The target was a thioredoxin domain-containing protein from Paenibacillus.

Target sequence: MREVSEQEVLSLIEQIELGKPFGVLMYTPLCGTCKAAMRMLHVVEAMLPEAELLQLNMNFSPRMVARYQVRSIPGLLLFYGNRRVEPLQVYEMRSVEHLFNIIKDVIR

Starting nanobody, numbered sequentially: QVQLQESGGGLVQPGGSLRLSCAASGTISNLYSMGWYRQAPGKERELVASIFIGGFADYAESVEGRFTISRDNVKNTLYLQMNSLKPEDTAMYYCRDFVTESWGQGTQVTVSS

The predicted pose of the binder on its target:
């Protein structure tokens, strides 16, 4: 997954022309469960190359945390590509199959 | 701008405890995420603990269960309680504010029998 800055993600959210769904994994460097989530999402990325999956270090992301009230890490925010629809927030990283199905439904 | 000043380091025997403090000053109303790093001689600076404004904390595996990070949002002070200290904890300890990328000057912790 591509590492991004908070400014880059906020710009992607504001660009109406995107119309294209994407996901952002909120993580921190010390988070062991975040590493497990990244391994699962790496597999999903290979299975679903049309899905754009990004990772964002929460330590540097006060605006994203406040705007979406991110409750914990890892937290996956899935943006539908429609500015009028709030992103889906996924905090339960159960399995590759579980994440694949959720992400596939968002990117349709 | 944020200025950070660490204190509370010193010499301690193995198994002992120390409490580090990091006083934050300047034009900040709320600290978002802060951390403690350490640097042993000849090694790179490593993150050992971090804490968000909401109180969620995370720890490096090497210190988990022995170190406790906390913050006092009224005093704008970050703490690191270090228990069961080991010689390998010997390092210069630095406070960091992640958003401003500010560092303190460091406080030395030496664990020696």
């Amino acid at each position: 997954m591509r590492e991004v800055s908070e400014q880059e993600v906020l710009s992607l959210i504001e660009q109406i022309e995107l119309g294209k769904p994407f996901g952002v994994l909120m993580y921190t460097p010390l988070c062991g469960t975040c590493k497990a989530a990244m391994r699962m999402l790496h597999v999903v990325e290979a299975m679903l190359p049309e899905a754009e999956l990004l990772q964002l270090n929460m330590n540097f992301s006060p605006r994203m945390v406040a705007r979406y009230q991110v409750r914990s890490i890892p937290g996956l925010l899935l943006f539908y590509g429609n500015r009028r629809v709030e992103p889906l927030q996924v905090y339960e990283m159960r399995s590759v199959e579980h994440l694949f199905n959720i992400i596939k439904d968002v990117i349709r | 701008q944020v200025q950070l000043q660490e204190s509370g380091g010193g010499l301690v025997q193995p198994g002992g405890s120390l409490r580090l403090s990091c006083a934050a000053s300047g034009t900040i109303s709320n600290l978002y995420s802060m951390g403690w790093y350490r640097q042993a001689p000849g090694k790179e600076r490593e993150l050992v603990a971090s804490i968000f404004i909401g109180g969620f904390a995370d720890y490096a595996e090497s210190v988990e269960g022995r170190f406790t990070i906390s913050r006092d949002n009224v005093k704008n002070t970050l703490y690191l309680q270090m228990n069961s200290l080991k010689p390998e904890d010997t390092a210069m300890y630095y406070c960091r504010d992640f958003v401003t990328e500010s560092w303190g000057q460091g406080t030395q912790v030496t664990v020696s029998s």

All structures and binding effects described here were predicted by computation, with no experimental measurement.

The first mutant combined S33A in CDR1 with S50E in CDR2. S33 had hydrogen-bonded to target N59, while S50 only grazed target L30 and N59. Relative to the starting design, the first incumbent, the pair was predicted to impair binding severely. No reliable pose emerged. Alanine cannot make the serine's hydrogen bond, but neither edit could be blamed individually.

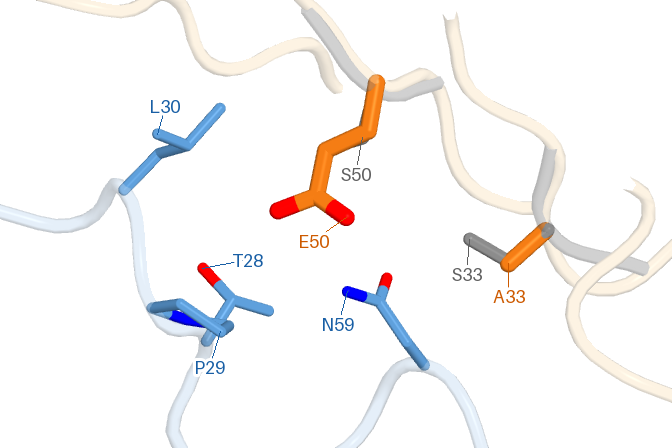
S33A and S50E overlaid on the incumbent's pose near target T28, L30 and N59, with old side chains gray, new ones orange and target residues blue. Throughout, dashed lines are the polar contacts of just the one model drawn; some don't hold up in repeat predictions, and the text doesn't count them.

S33F and F98A came next. Both original residues had contacted target N59, and F98, in CDR3, also lay against target F60. The mutant was predicted to be strongly deleterious and could not be placed with confidence. A ring may have crowded the space of a small serine while alanine gave up nonpolar contact.

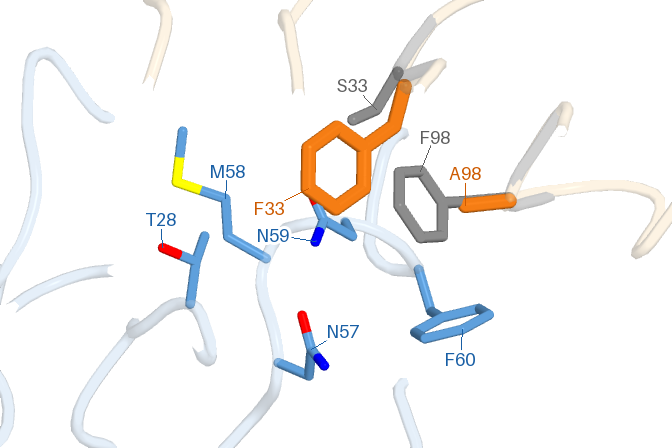
S33F and F98A overlaid on the incumbent's pose near target M58, N59 and F60.

Y32H in CDR1 was paired with D58Y in CDR2. Y32 had hydrogen-bonded to the backbone of target M58 and rested on target N59, S61 and P62; D58 had hydrogen-bonded to target T28 and touched L30. These edits were predicted to impair binding greatly. The pose was uncertain, perhaps because both hydrogen-bonding groups had been replaced at once.

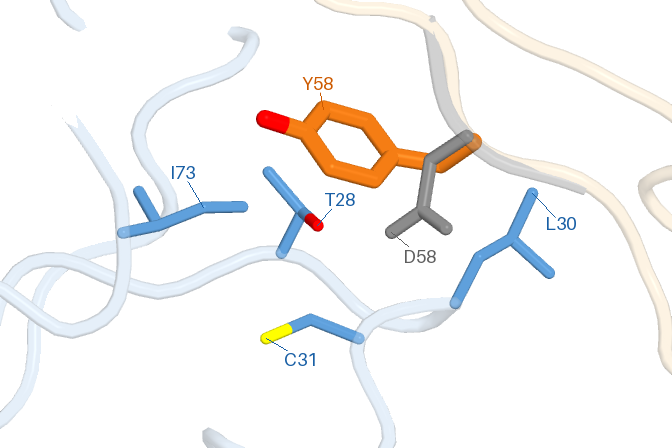
D58Y overlaid on the incumbent's pose near target T28, L30 and C31.

Another mutant joined S50E to F52M in CDR2. S50 had made little contact, whereas F52 lay against target T28, M58 and N59. This combination was predicted to improve binding and became the incumbent. E50 hydrogen-bonded to target T28, N59 and the backbone of L30, and also packed against L30. M52 touched only target M58, and binder D58 lost its bond to T28. Glutamate apparently reached polar groups that serine could not, with flexible methionine possibly making room.

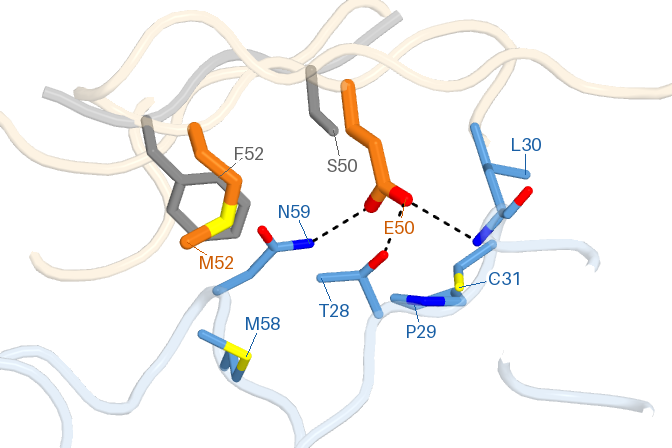
S50E and F52M beside target T28, L30, M58 and N59.

R96W and F98Y altered CDR3, where R96 had brushed target F60 and F98 had packed against target N59 and F60. The result was predicted to be deleterious. W96 found no stable partner, Y98 kept the phenylalanine's contacts, and framework residue L47 lost contact with target P29. The added bulk seemed to gain nothing and may have disturbed the fit.

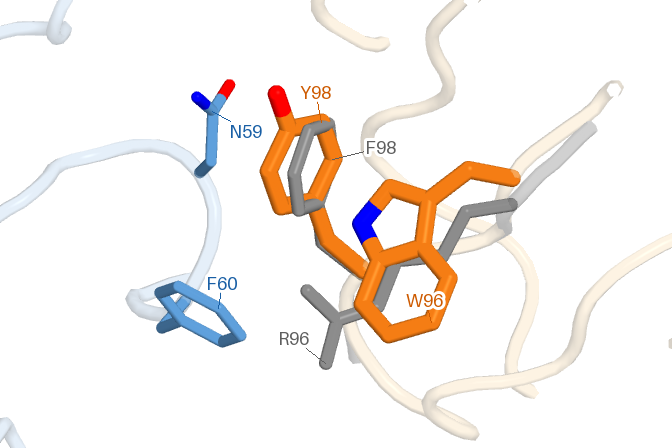
R96W and F98Y near target N59 and F60.

S33A was then combined with D58G. In the incumbent, S33 hydrogen-bonded to target N59 and D58 lay against target L30 and C31. The edits were predicted to be beneficial, and both were carried forward. A33 still packed against N59, G58 scarcely reached L30, and binder Y32 gained contacts with target M58 and V65. Removing D58 may have relieved repulsion from the nearby E50 carboxylate. A33 and E50 had fared badly together alongside F52 and D58, so their value evidently depended on their neighbors.

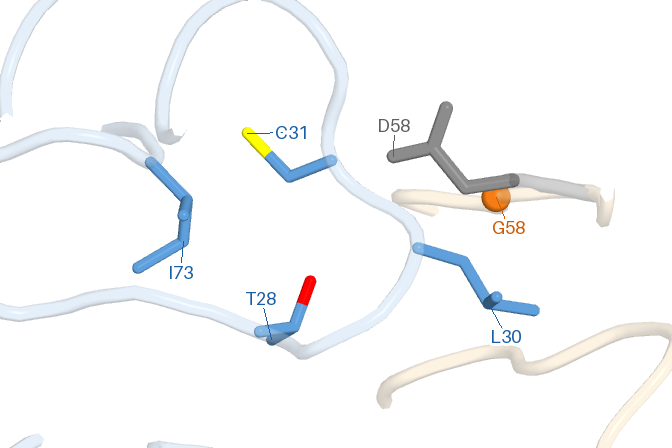
D58G near target T28, L30 and C31.

E50S and M52F restored the starting residues at two positions. E50 had bonded to target T28, N59 and the L30 backbone, and M52 had touched target M58. The double reversion was predicted to impair binding markedly. F52 contacted target M58, V65 and I73, but S50 merely grazed L30, and binder L47 lost target P29. Broader nonpolar contact apparently could not replace the hydrogen bonds.

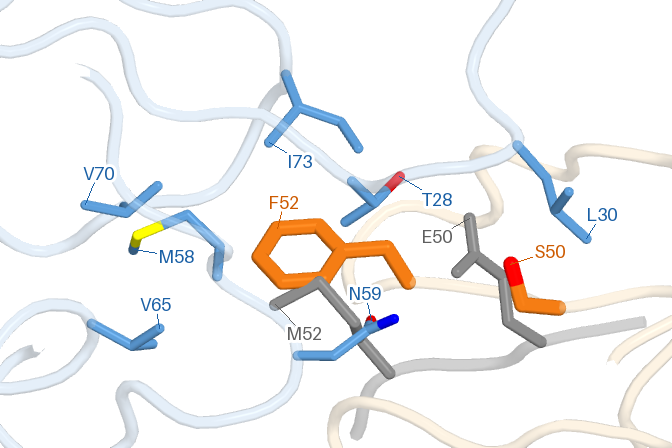
E50S and M52F near target T28, L30, M58, N59, V65 and I73.

Y32D with E50S replaced the tyrosine spanning target M58, N59, S61, P62 and V65, and the glutamate bridging target T28, L30 and N59. This mutant was predicted to be deleterious. It adopted a different pose, in which S50 bonded to the side chain and backbone of target N59 while D32 had no lasting contact. The two shorter residues probably could not hold the original arrangement.

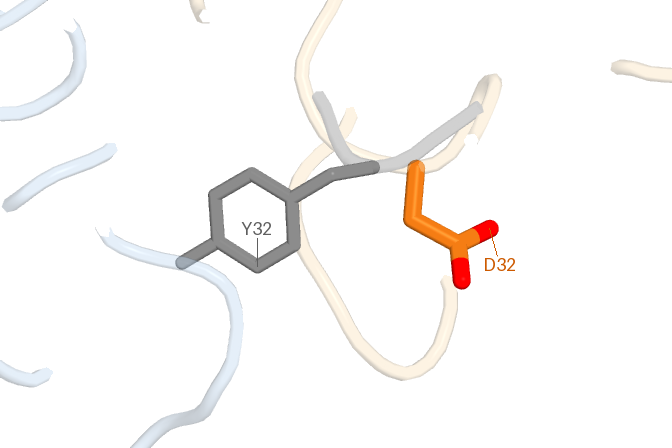
Y32D, with the old binder overlaid on the new pose and no target residue near enough to draw.

Y32D was also tried with A33S, changing the same tyrosine and the alanine resting on target N59. The pair was predicted to impair binding. D32 again lacked a steady partner and S33 hardly met N59, although binder R96 and E101 now packed against target F60. A short, charged side chain was probably a poor substitute for a ring over this partly nonpolar surface.

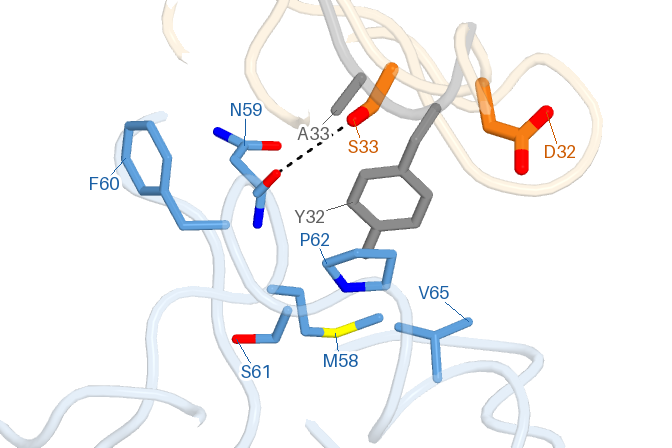
Y32D and A33S near target M58, N59, P62 and V65.

F56W in CDR2 and R96M changed residues that had only skimmed target I73 and F60, respectively. The outcome was predicted to be neutral, and the incumbent was retained. W56 packed against target C31 and I73, while M96 made no persistent contact. Either these peripheral positions mattered little or the two effects canceled.

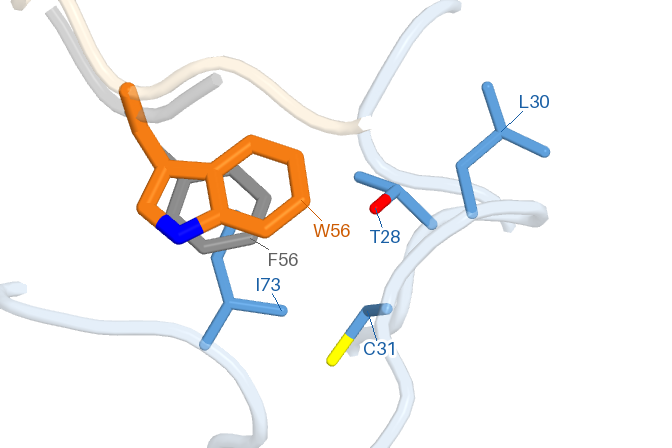
F56W beside target C31 and I73.

E50M and M52T replaced the glutamate bonded to target T28, L30 and N59 and the methionine touching target M58. The mutant was predicted to be highly deleterious, and no dependable pose was found. Methionine has roughly glutamate's reach without its hydrogen-bonding oxygens, and threonine may have been too short to meet M58.

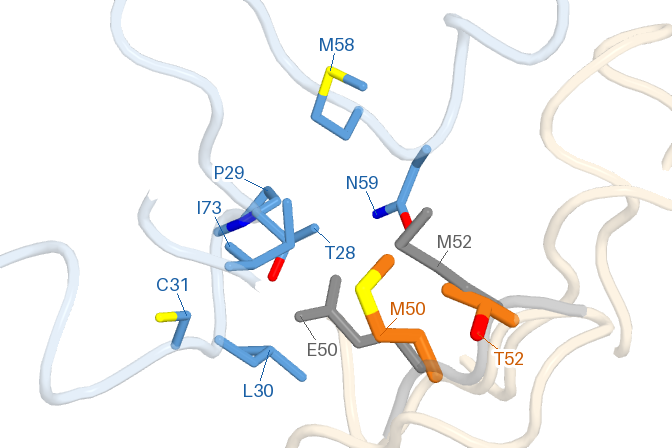
E50M and M52T overlaid on the incumbent's pose near target T28, L30, M58 and N59.

E50S was next paired with F98Q. Both original residues had contacted target N59, and F98 also touched target F60. Together the edits were predicted to impair binding severely. The binding position was unresolved, plausibly because hydrogen bonds and aromatic packing were given up together.

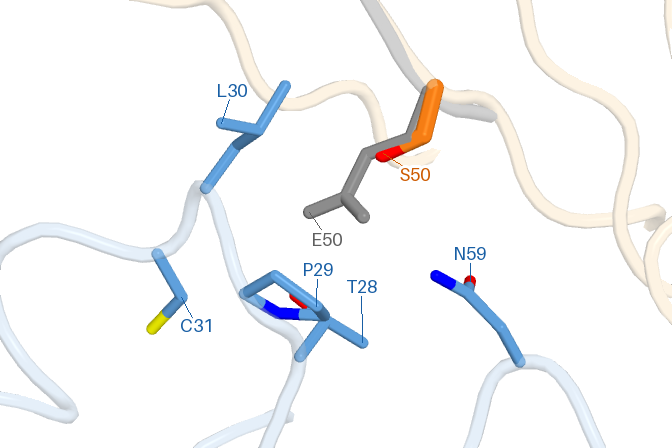
E50S overlaid on the incumbent's pose near target T28, L30 and N59.

Y32W and E50F put new rings at the positions that had bonded to the backbones of target M58 and L30, respectively. The effect was predicted to be strongly deleterious, with no trustworthy pose. Phenylalanine offers nothing to replace glutamate's polar bonds, and tryptophan may have fitted the tyrosine site poorly.

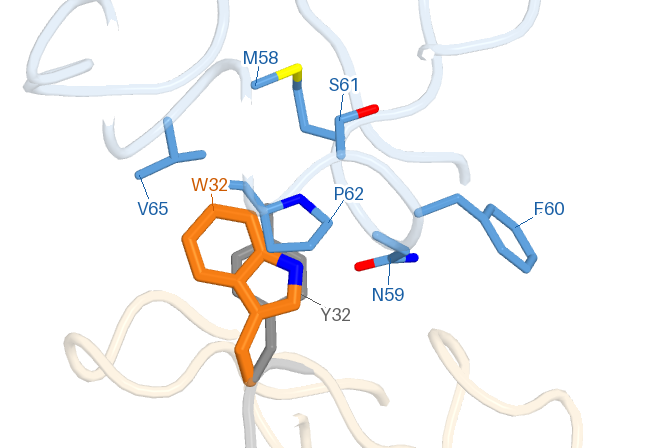
Y32W overlaid on the incumbent's pose near target M58, N59, S61 and P62.

E50G and F98I removed the side chain bridging target T28, L30 and N59 and the ring against target N59 and F60. This mutant was predicted to impair binding greatly. The nanobody moved to another pose, with G50 grazing target M47 and I98 touching target A46, suggesting that too little remained to hold it at the original site.

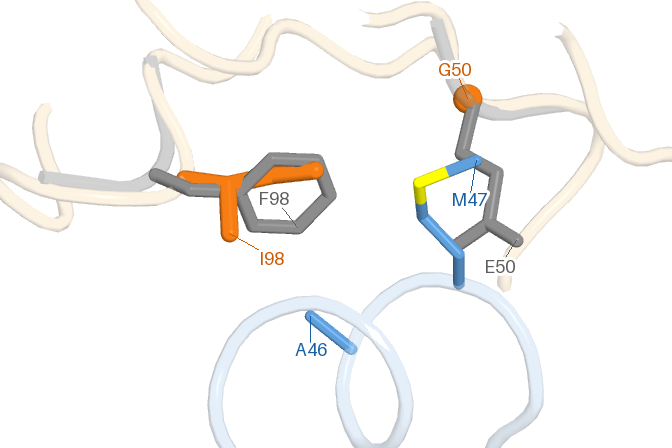
E50G and F98I near target A46 and M47, with the old binder overlaid on the new pose.

E50S and G58S changed two residues facing target L30, which E50 had engaged closely and G58 only marginally. The pair was predicted to be very deleterious and gave no convincing pose. Because G58 had contributed little direct contact, loss of the glutamate's bonds was the likelier cause.

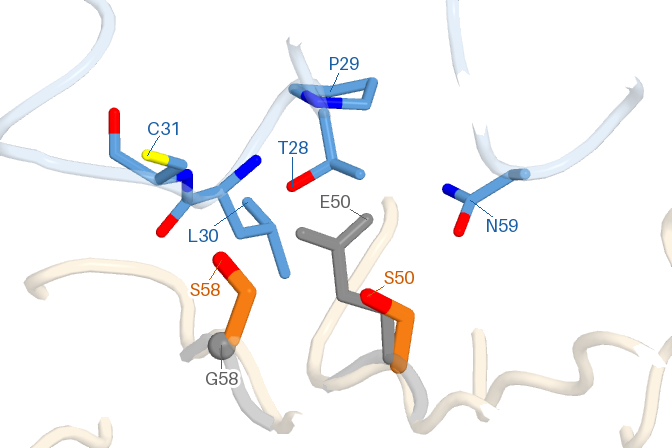
E50S and G58S overlaid on the incumbent's pose near target T28, L30 and N59.

Y32F and E50L removed the hydroxyl of the tyrosine bonded to target M58 and the carboxylate bonded to target T28, L30 and N59. They were predicted to impair binding sharply, and the complex could not be modeled confidently. Roughly similar shapes were apparently insufficient without the polar groups.

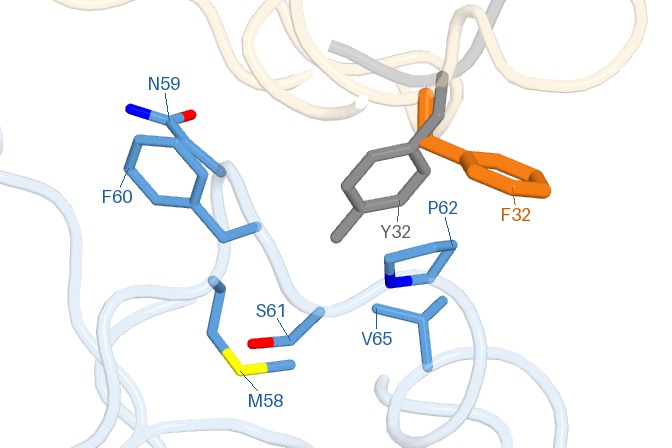
Y32F overlaid on the incumbent's pose near target M58, N59 and P62.

E50M was combined with R96K, replacing the glutamate at target T28, L30 and N59 and the arginine at the edge of target F60. The mutant was predicted to be strongly deleterious. The pose shifted: M50 packed against target T28, L30, M58 and I73, and K96 brushed target N59. Binder Y32 left target M58 and N59 for Q69, while binder M52 reached target V70 and R71. The new packing seemingly did not compensate for the lost hydrogen bonds.

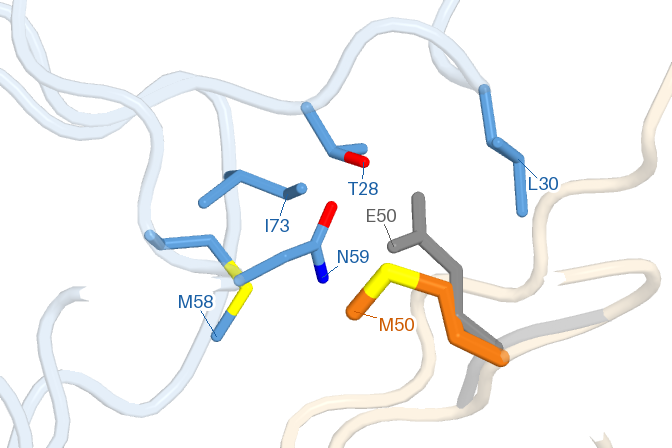
E50M near target T28, L30, M58 and I73, with the old binder overlaid on the new pose.

E50S with F56Y changed the same glutamate and the ring that skimmed target I73. These edits were predicted to impair binding severely, leaving no reliable pose. Position 56 had accepted tryptophan, so the loss of E50 was again the more plausible explanation.

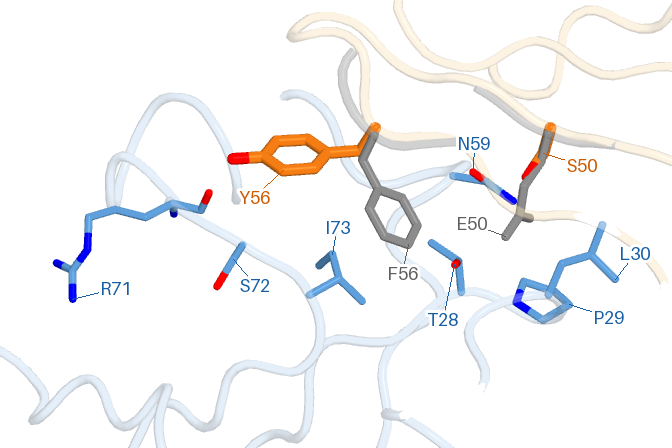
E50S and F56Y overlaid on the incumbent's pose near target T28, L30, N59 and I73.

The best design carried S33A, S50E, F52M and D58G. It was predicted to improve binding greatly over the starting nanobody, with moderate confidence in the modeled interface.

Final sequence: QVQLQESGGGLVQPGGSLRLSCAASGTISNLYAMGWYRQAPGKERELVAEIMIGGFAGYAESVEGRFTISRDNVKNTLYLQMNSLKPEDTAMYYCRDFVTESWGQGTQVTVSS

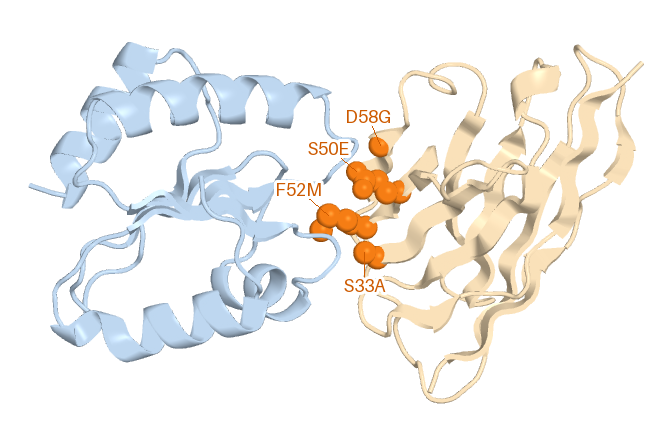
The final complex, with the target pale blue, the binder pale orange and the side chains that differ from the start as orange spheres.

The predictions favored a binder that bridged the target's T28–L30 and M58–S61 loops. Glutamate at binder position 50 supplied the reach and hydrogen-bond acceptors for target T28, N59 and the L30 backbone. Tyrosine at 32 bonded to the target M58 backbone and covered the surface out to helical P62 and V65. Phenylalanine at 98 packed against target N59 and F60, with further nonpolar contact from binder L47 on target P29 and L30, M52 on target M58, and V99 on target P62. Alongside E50 and M52, the small pair A33 and G58 was preferred, whereas enlarging position 56 brought no evident gain. The predictions argued against short or nonpolar residues at 50, replacing Y32 or F98, and trading hydrogen bonds for extra packing. Because every mutant carried two edits, these single-position preferences remained inferences, best supported at position 50.